Engineer: The target is PDZ and LIM domain protein 2 with a C-terminal peptide from Nonstructural protein 1: MALTVDVAGPAPWGFRITGGRDFHTPIMVTKVAERGKAKDADLRPGDIIVAINGESAEGMLHAEAQSKIRQSPSPLRLQLDRSTIESEV

The starting nanobody, numbered sequentially, is: QVQLQESGGGLVQPGGSLRLSCAASGSIDDDDLMGWYRQAPGKQREPVAISITEGVTYYAEPVKGRFTISRDNAQNKVYLQMNSLKPEDTAVYYCWLLNDETHKHSWGQGTQVTVSS

Predicted structure:
């Protein structure tokens, strides 16, 4: 499911990421602080970041993604690919 | 360091099912990511399914609805149930762990899955 969230600034944004081209994984949200700005914006663990402030995250190195997020002005806009809970297993 | 050992690979007909298992040993945290990658001949290793946190998973598009990952944190195991297998699922499947704090990868040796039409 594709969606966009805006995280109100300023940093810290209240979430952690992993992945990137050098990690051979998508850029993914791994943790969202329980009482933080990302939580307030409904960012969730498991979200795949596909764009940061309108710039495609495809092929970004891990450090690139971290830097663009850390340096973002308010708000931080993330385009996400969010998995839904599987109805069949 | 973490050691990963896969099992459950084999030869199966199209439409069949296989269940892969992976046992992890060593220093493992519940926040570490575990999952499965695969590599078909002549292709890059690609993610298949990743257990991110309890109840939250990532699936690569080609396997959505057919594959199911599950994780047993108490036993440090991860499983991949593969249903409705297709010849294009033929690959070596690798168990994978990512340390949450250091982002250091650990890989198993791989298990061959062959779907022969």

Analyst: Every structure and outcome here comes from prediction rather than measurement.

Engineer: The first candidate mutates the nanobody's aspartate 31 to phenylalanine and leucine 33 to alanine. In CDR1, Asp31 forms a salt bridge with target Lys31, and Leu33 rests on target Thr18 and Thr30. What is the predicted consequence for binding?

Analyst: Decline, and a large one. No reliable pose emerges. Losing a charge pair and a nonpolar contact may explain it, but their effects can't be separated.

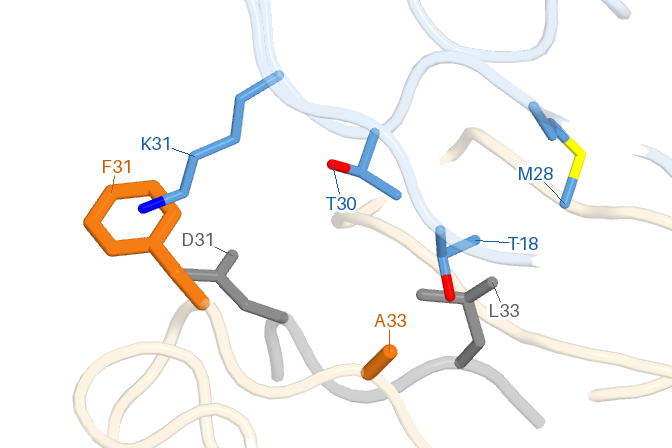
Aspartate 31 to phenylalanine and leucine 33 to alanine, with old side chains gray, new ones orange, and target Thr18, Thr30 and Lys31 blue. Only one of the repeated predictions is pictured each time, with dashes for its possible hydrogen bonds; the discussion ignores those that don't recur across predictions.

Engineer: In CDR2, Tyr58 lies against target Pro26 and Ile48, while Thr57 has no lasting contact. Would threonine 57 to isoleucine with tyrosine 58 to lysine strengthen the grip?

Analyst: No, the predicted grip weakens. The nanobody's placement becomes uncertain, perhaps because lysine replaces a ring suited to that nonpolar patch.

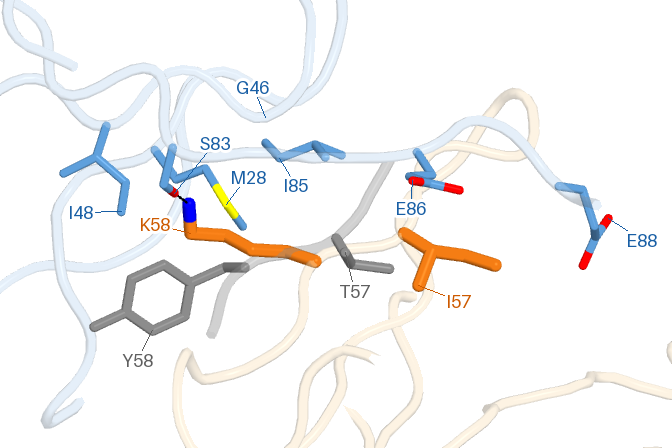
Threonine 57 to isoleucine and tyrosine 58 to lysine, near target Met28, Gly46 and Ile48.

Engineer: Glu101 in CDR3 only grazes target Arg16. True or false: glutamate 101 to aspartate strengthens binding.

Analyst: False; predicted binding is essentially unchanged. The shorter acid keeps the same marginal contact.

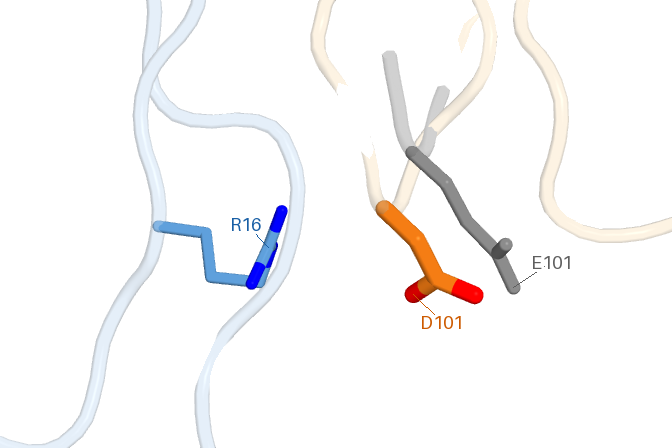
Glutamate 101 to aspartate, beside target Arg16.

Engineer: Tell me what tyrosine 58 to leucine does to affinity, replacing the ring against target Pro26 and Ile48.

Analyst: It sharply lowers predicted affinity. With no dependable pose, I can only infer that this position needs a broad aromatic surface more than hydrophobicity alone.

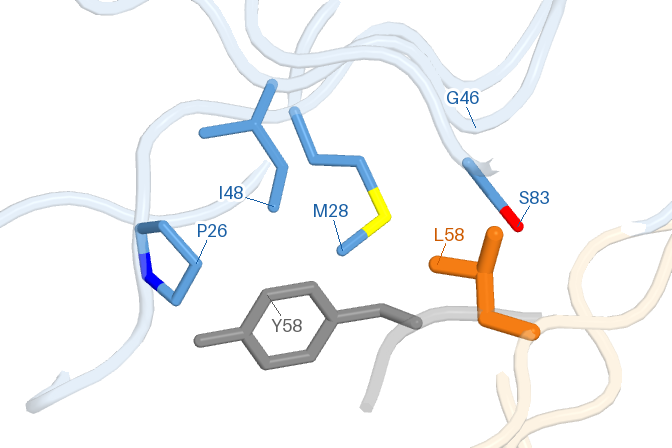
Tyrosine 58 to leucine, near target Pro26, Met28 and Ile48.

Engineer: How does glutamate 101 to serine, removing the acid that brushes target Arg16, compare with the parent sequence?

Analyst: It matches it closely in predicted affinity. Serine makes no stable contact, suggesting that the charge contributes little in this parent sequence.

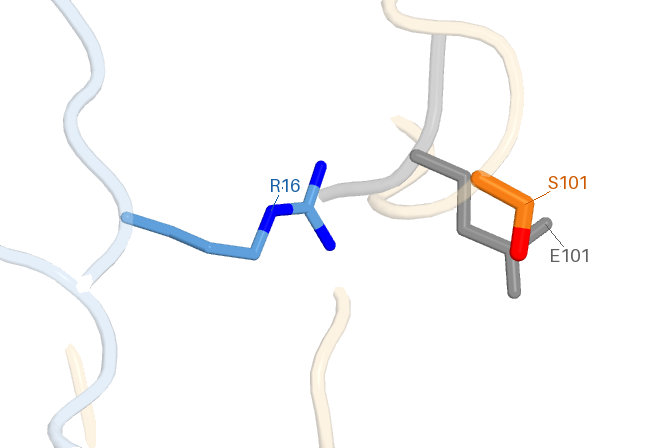
Glutamate 101 to serine, beside target Arg16.

Engineer: Leu33 touches target Thr18 and Thr30; Tyr59 in CDR2 has no regular partner. Give me a word for binding after leucine 33 to phenylalanine with tyrosine 59 to glutamate.

Analyst: Decline, predicted to be steep. No trustworthy pose results. The ring may crowd the target threonines, though Glu59 could also be responsible.

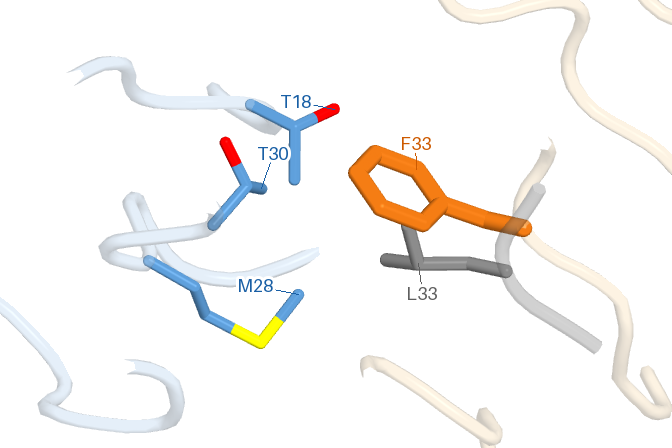
Leucine 33 to phenylalanine, near target Thr18, Met28 and Thr30.

Engineer: Tyr58 meets target Pro26 and Ile48, and Leu98 in CDR3 meets target Phe23. Would tyrosine 58 to tryptophan with leucine 98 to phenylalanine tighten the grip?

Analyst: Yes, predicted binding strengthens greatly, and this becomes the parent sequence. Trp58 covers target Thr25, Pro26 and Met28. Phe98 stays on target Phe23, now joined by the nanobody's Trp96. Larger aromatic surfaces probably fit these patches better, but neither mutation can take sole credit.

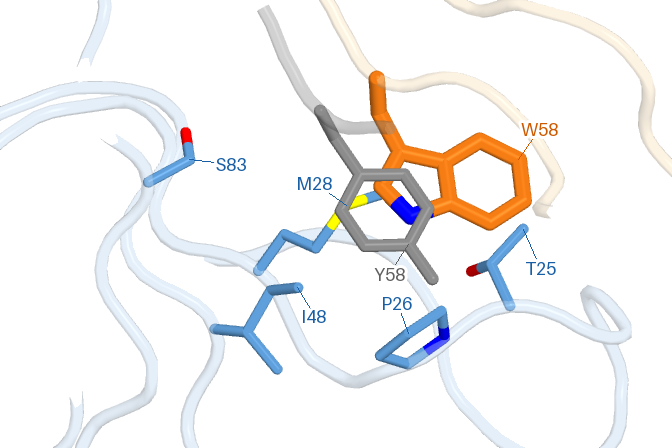
Tyrosine 58 to tryptophan, near target Thr25, Pro26 and Met28.

Engineer: In CDR2, Ile50 skims target Thr25 and Met28, and Gly55 makes no consistent contact. True or false: isoleucine 50 to valine with glycine 55 to arginine improves binding.

Analyst: False; computed binding stays about level. Neither new residue engages the target steadily, so there is probably little gained or lost.

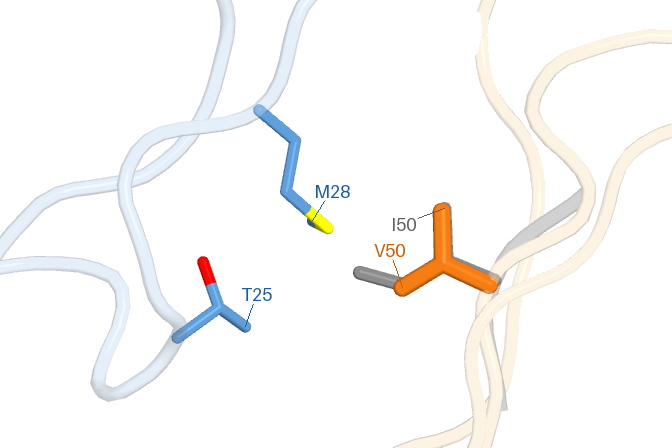
Isoleucine 50 to valine, near target Thr25 and Met28.

Engineer: Asp100 in CDR3 forms a salt bridge with target Arg16. What does aspartate 100 to tyrosine do to affinity?

Analyst: It leaves predicted affinity roughly unchanged. Tyrosine lies against that arginine, perhaps offsetting the lost bridge, while Asp31 loses its packing against target Lys31. Asp100 stays.

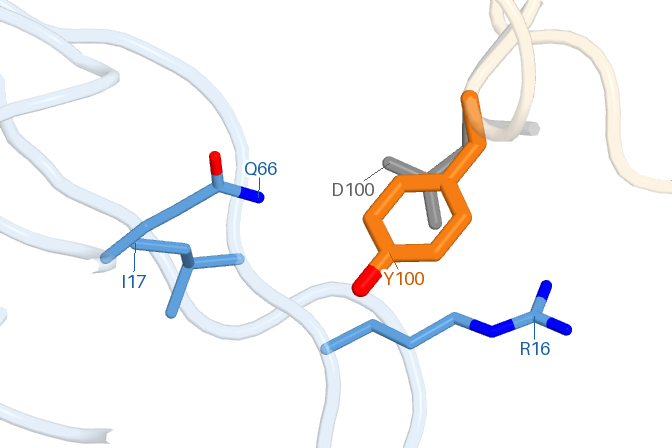
Aspartate 100 to tyrosine, near target Arg16, Ile17 and Gln66.

Engineer: Phe98 sits against target Phe23. How does phenylalanine 98 to histidine compare with the parent sequence?

Analyst: It falls short in predicted affinity. Histidine keeps the contact, but a smaller, more polar ring is probably a poorer partner for the target's phenylalanine.

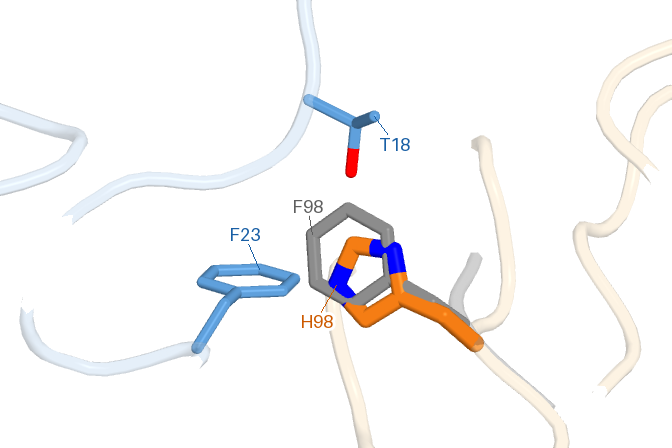
Phenylalanine 98 to histidine, near target Thr18 and Phe23.

Engineer: His103 in CDR3 now only brushes target His62 and Gln66. Sum up the binding effect of histidine 103 to asparagine.

Analyst: Improvement, by prediction, so Asn103 joins the parent sequence. It touches the same pair just as lightly, so the contacts don't explain the gain.

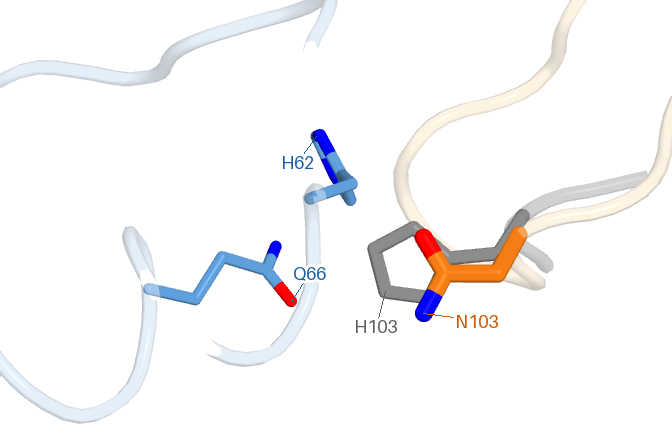
Histidine 103 to asparagine, near target His62 and Gln66.

Engineer: In CDR2, Ile50 lightly touches target Thr25 and Met28, and Thr53 grazes target Thr30 and Pro45. Would isoleucine 50 to valine with threonine 53 to phenylalanine strengthen the grip?

Analyst: No, the modelled grip weakens. Val50 loses touch, while Phe53 presses against target Lys31 and Pro45. Since Val50 is tolerated in an earlier pairing, the bulky ring is the likelier cause, though it isn't isolated.

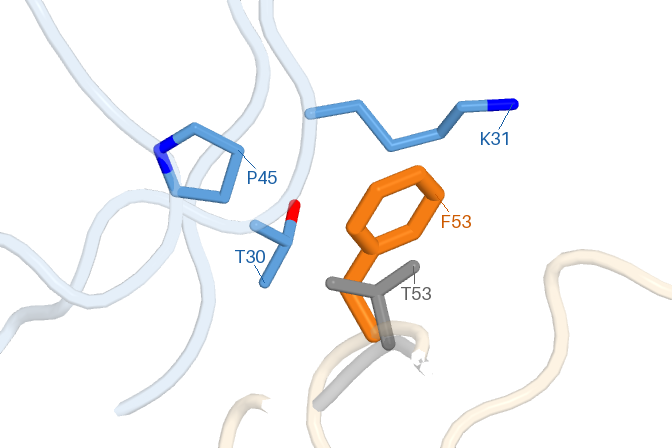
Threonine 53 to phenylalanine, near target Thr30, Lys31 and Pro45.

Engineer: Asp30 in CDR1 has no persistent target contact. True or false: aspartate 30 to serine strengthens binding.

Analyst: False; predicted binding hardly moves. Serine finds no partner either, as expected for a position outside the interface.

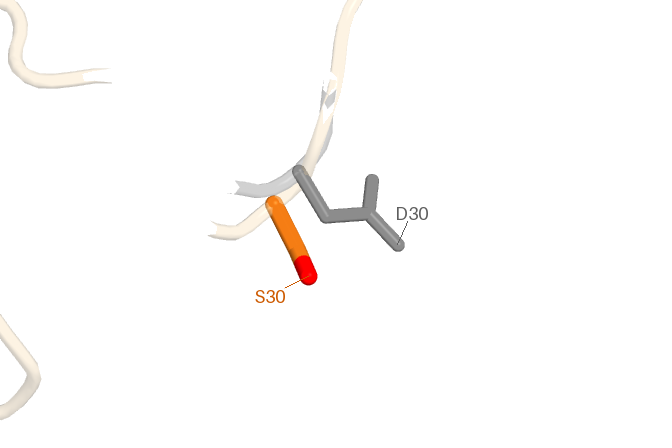
Aspartate 30 to serine, with no target residue close enough to draw.

Engineer: His105 in CDR3 leans on target Phe23. Tell me what histidine 105 to glutamine does to affinity.

Analyst: It raises predicted affinity, and Gln105 enters the parent sequence. That contact persists, while Phe98 gains packing against target Thr18 and Asp100 against target Arg16. Asp31 trades its salt bridge with target Lys31 for a backbone hydrogen bond. The benefit may come from the loops settling differently.

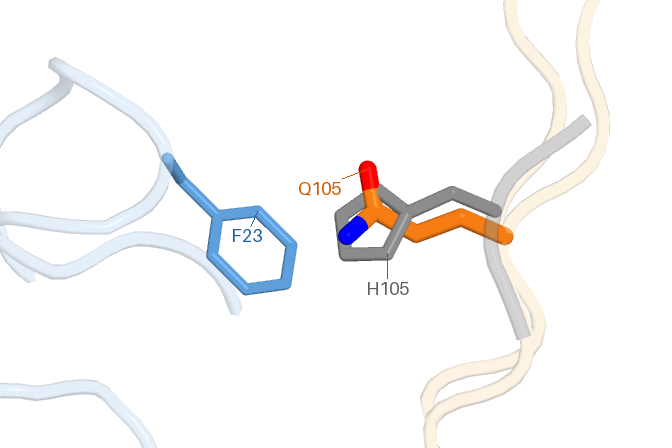
Histidine 105 to glutamine, beside target Phe23.

Engineer: Asp100 now rests on target Arg16, forms salt bridges with it and target Lys31, and hydrogen-bonds to target Thr30. How does aspartate 100 to tyrosine compare with this parent sequence?

Analyst: Its predicted affinity falls short. Tyrosine keeps only the packing. Glu101 loses a salt bridge to target Arg16, and Asp31 reverts from its backbone bond to a salt bridge. The mutation, neutral earlier, probably costs more because there is now a polar network to break.

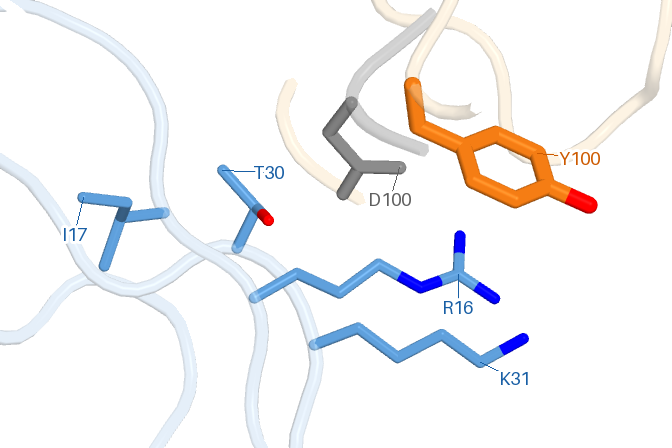
Aspartate 100 to tyrosine, near target Arg16, Thr30 and Lys31.

Engineer: Phe98 now touches target Thr18 and Phe23. What does phenylalanine 98 to histidine mean for binding here?

Analyst: Decline, the prediction says. Histidine keeps both contacts and hydrogen-bonds to target Thr18, but Asn103 loses a hydrogen bond to target Gln66. The new bond apparently can't replace a nonpolar ring.

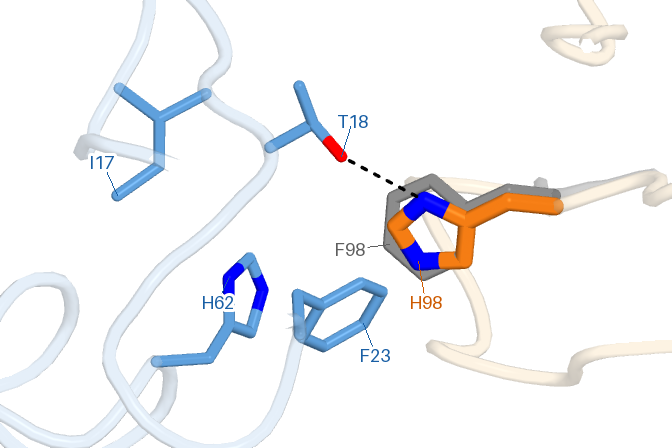
Phenylalanine 98 to histidine, near target Thr18, Phe23 and His62.

Engineer: Ile50 just reaches target Thr25 and Met28. Would isoleucine 50 to tryptophan strengthen the grip?

Analyst: No, predicted binding is far weaker. Tryptophan contacts target Thr18, Gly19, Phe23, Thr25 and Met28, but Phe98 loses its packing against target Thr18, and Asp100 against target Arg16. Asp31 again swaps its backbone bond for a salt bridge. The bulk likely displaces better contacts.

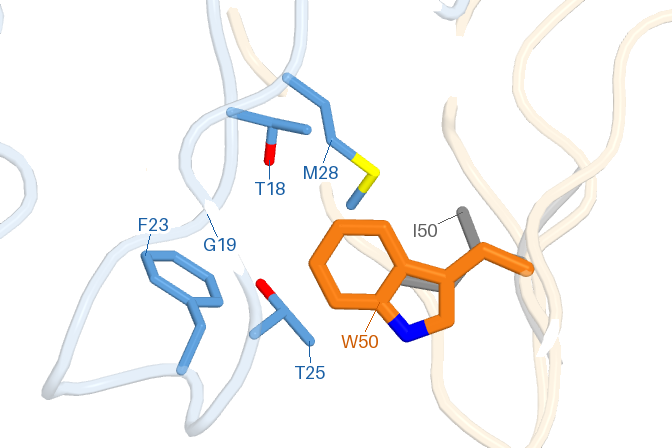
Isoleucine 50 to tryptophan, among target Thr18, Gly19, Phe23, Thr25 and Met28.

Engineer: Asp31 lies against target Lys31 and makes a backbone hydrogen bond to it. True or false: aspartate 31 to valine strengthens binding.

Analyst: False; predicted binding is much the same, so Asp31 stays. Valine keeps both interactions, suggesting that neither requires the charge.

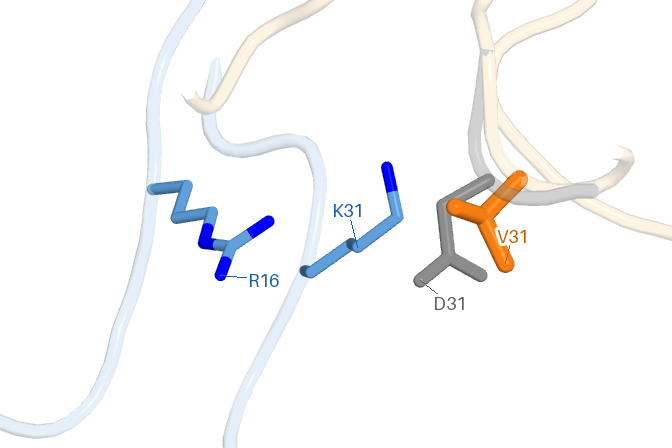
Aspartate 31 to valine, near target Arg16 and Lys31.

Engineer: Which candidate is best overall?

Analyst: The one carrying tyrosine 58 to tryptophan, leucine 98 to phenylalanine, histidine 103 to asparagine and histidine 105 to glutamine. It is predicted to bind far better than the start, with a confidently modelled interface: QVQLQESGGGLVQPGGSLRLSCAASGSIDDDDLMGWYRQAPGKQREPVAISITEGVTWYAEPVKGRFTISRDNAQNKVYLQMNSLKPEDTAVYYCWLFNDETNKQSWGQGTQVTVSS

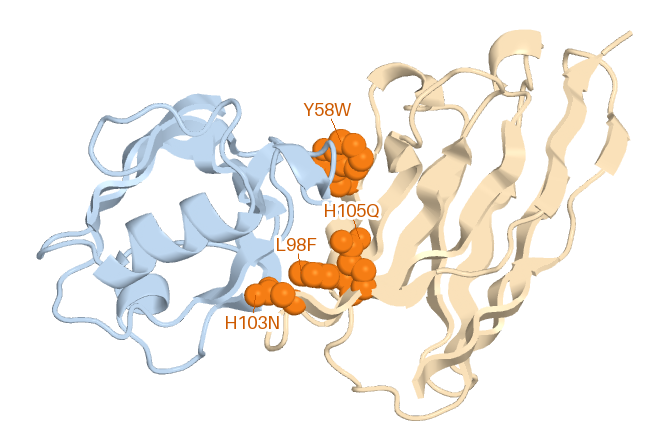
The whole final complex, with the target pale blue, the nanobody pale orange and the mutated side chains as orange spheres.

Engineer: What does this target want from a binder?

Analyst: The predictions favor a large aromatic at nanobody position 58, over target Thr25, Pro26 and Met28, and a nonpolar ring at 98, joining Trp96 and Gln105 around target Phe23. They favor aspartate at 100, between target Arg16 and Lys31, and asparagine at 103, which hydrogen-bonds to target His62 and Gln66 in the final model. Leu33 seems worth keeping against target Thr18 and Thr30, although it is only mutated alongside other positions.

Nanobody positions 30, 31 and 101 tolerate the single mutations tried, without gain. The predictions argue against losing the ring at 58, histidine at 98, and extra bulk at 50 or possibly 53, even where that bulk touches more of the target.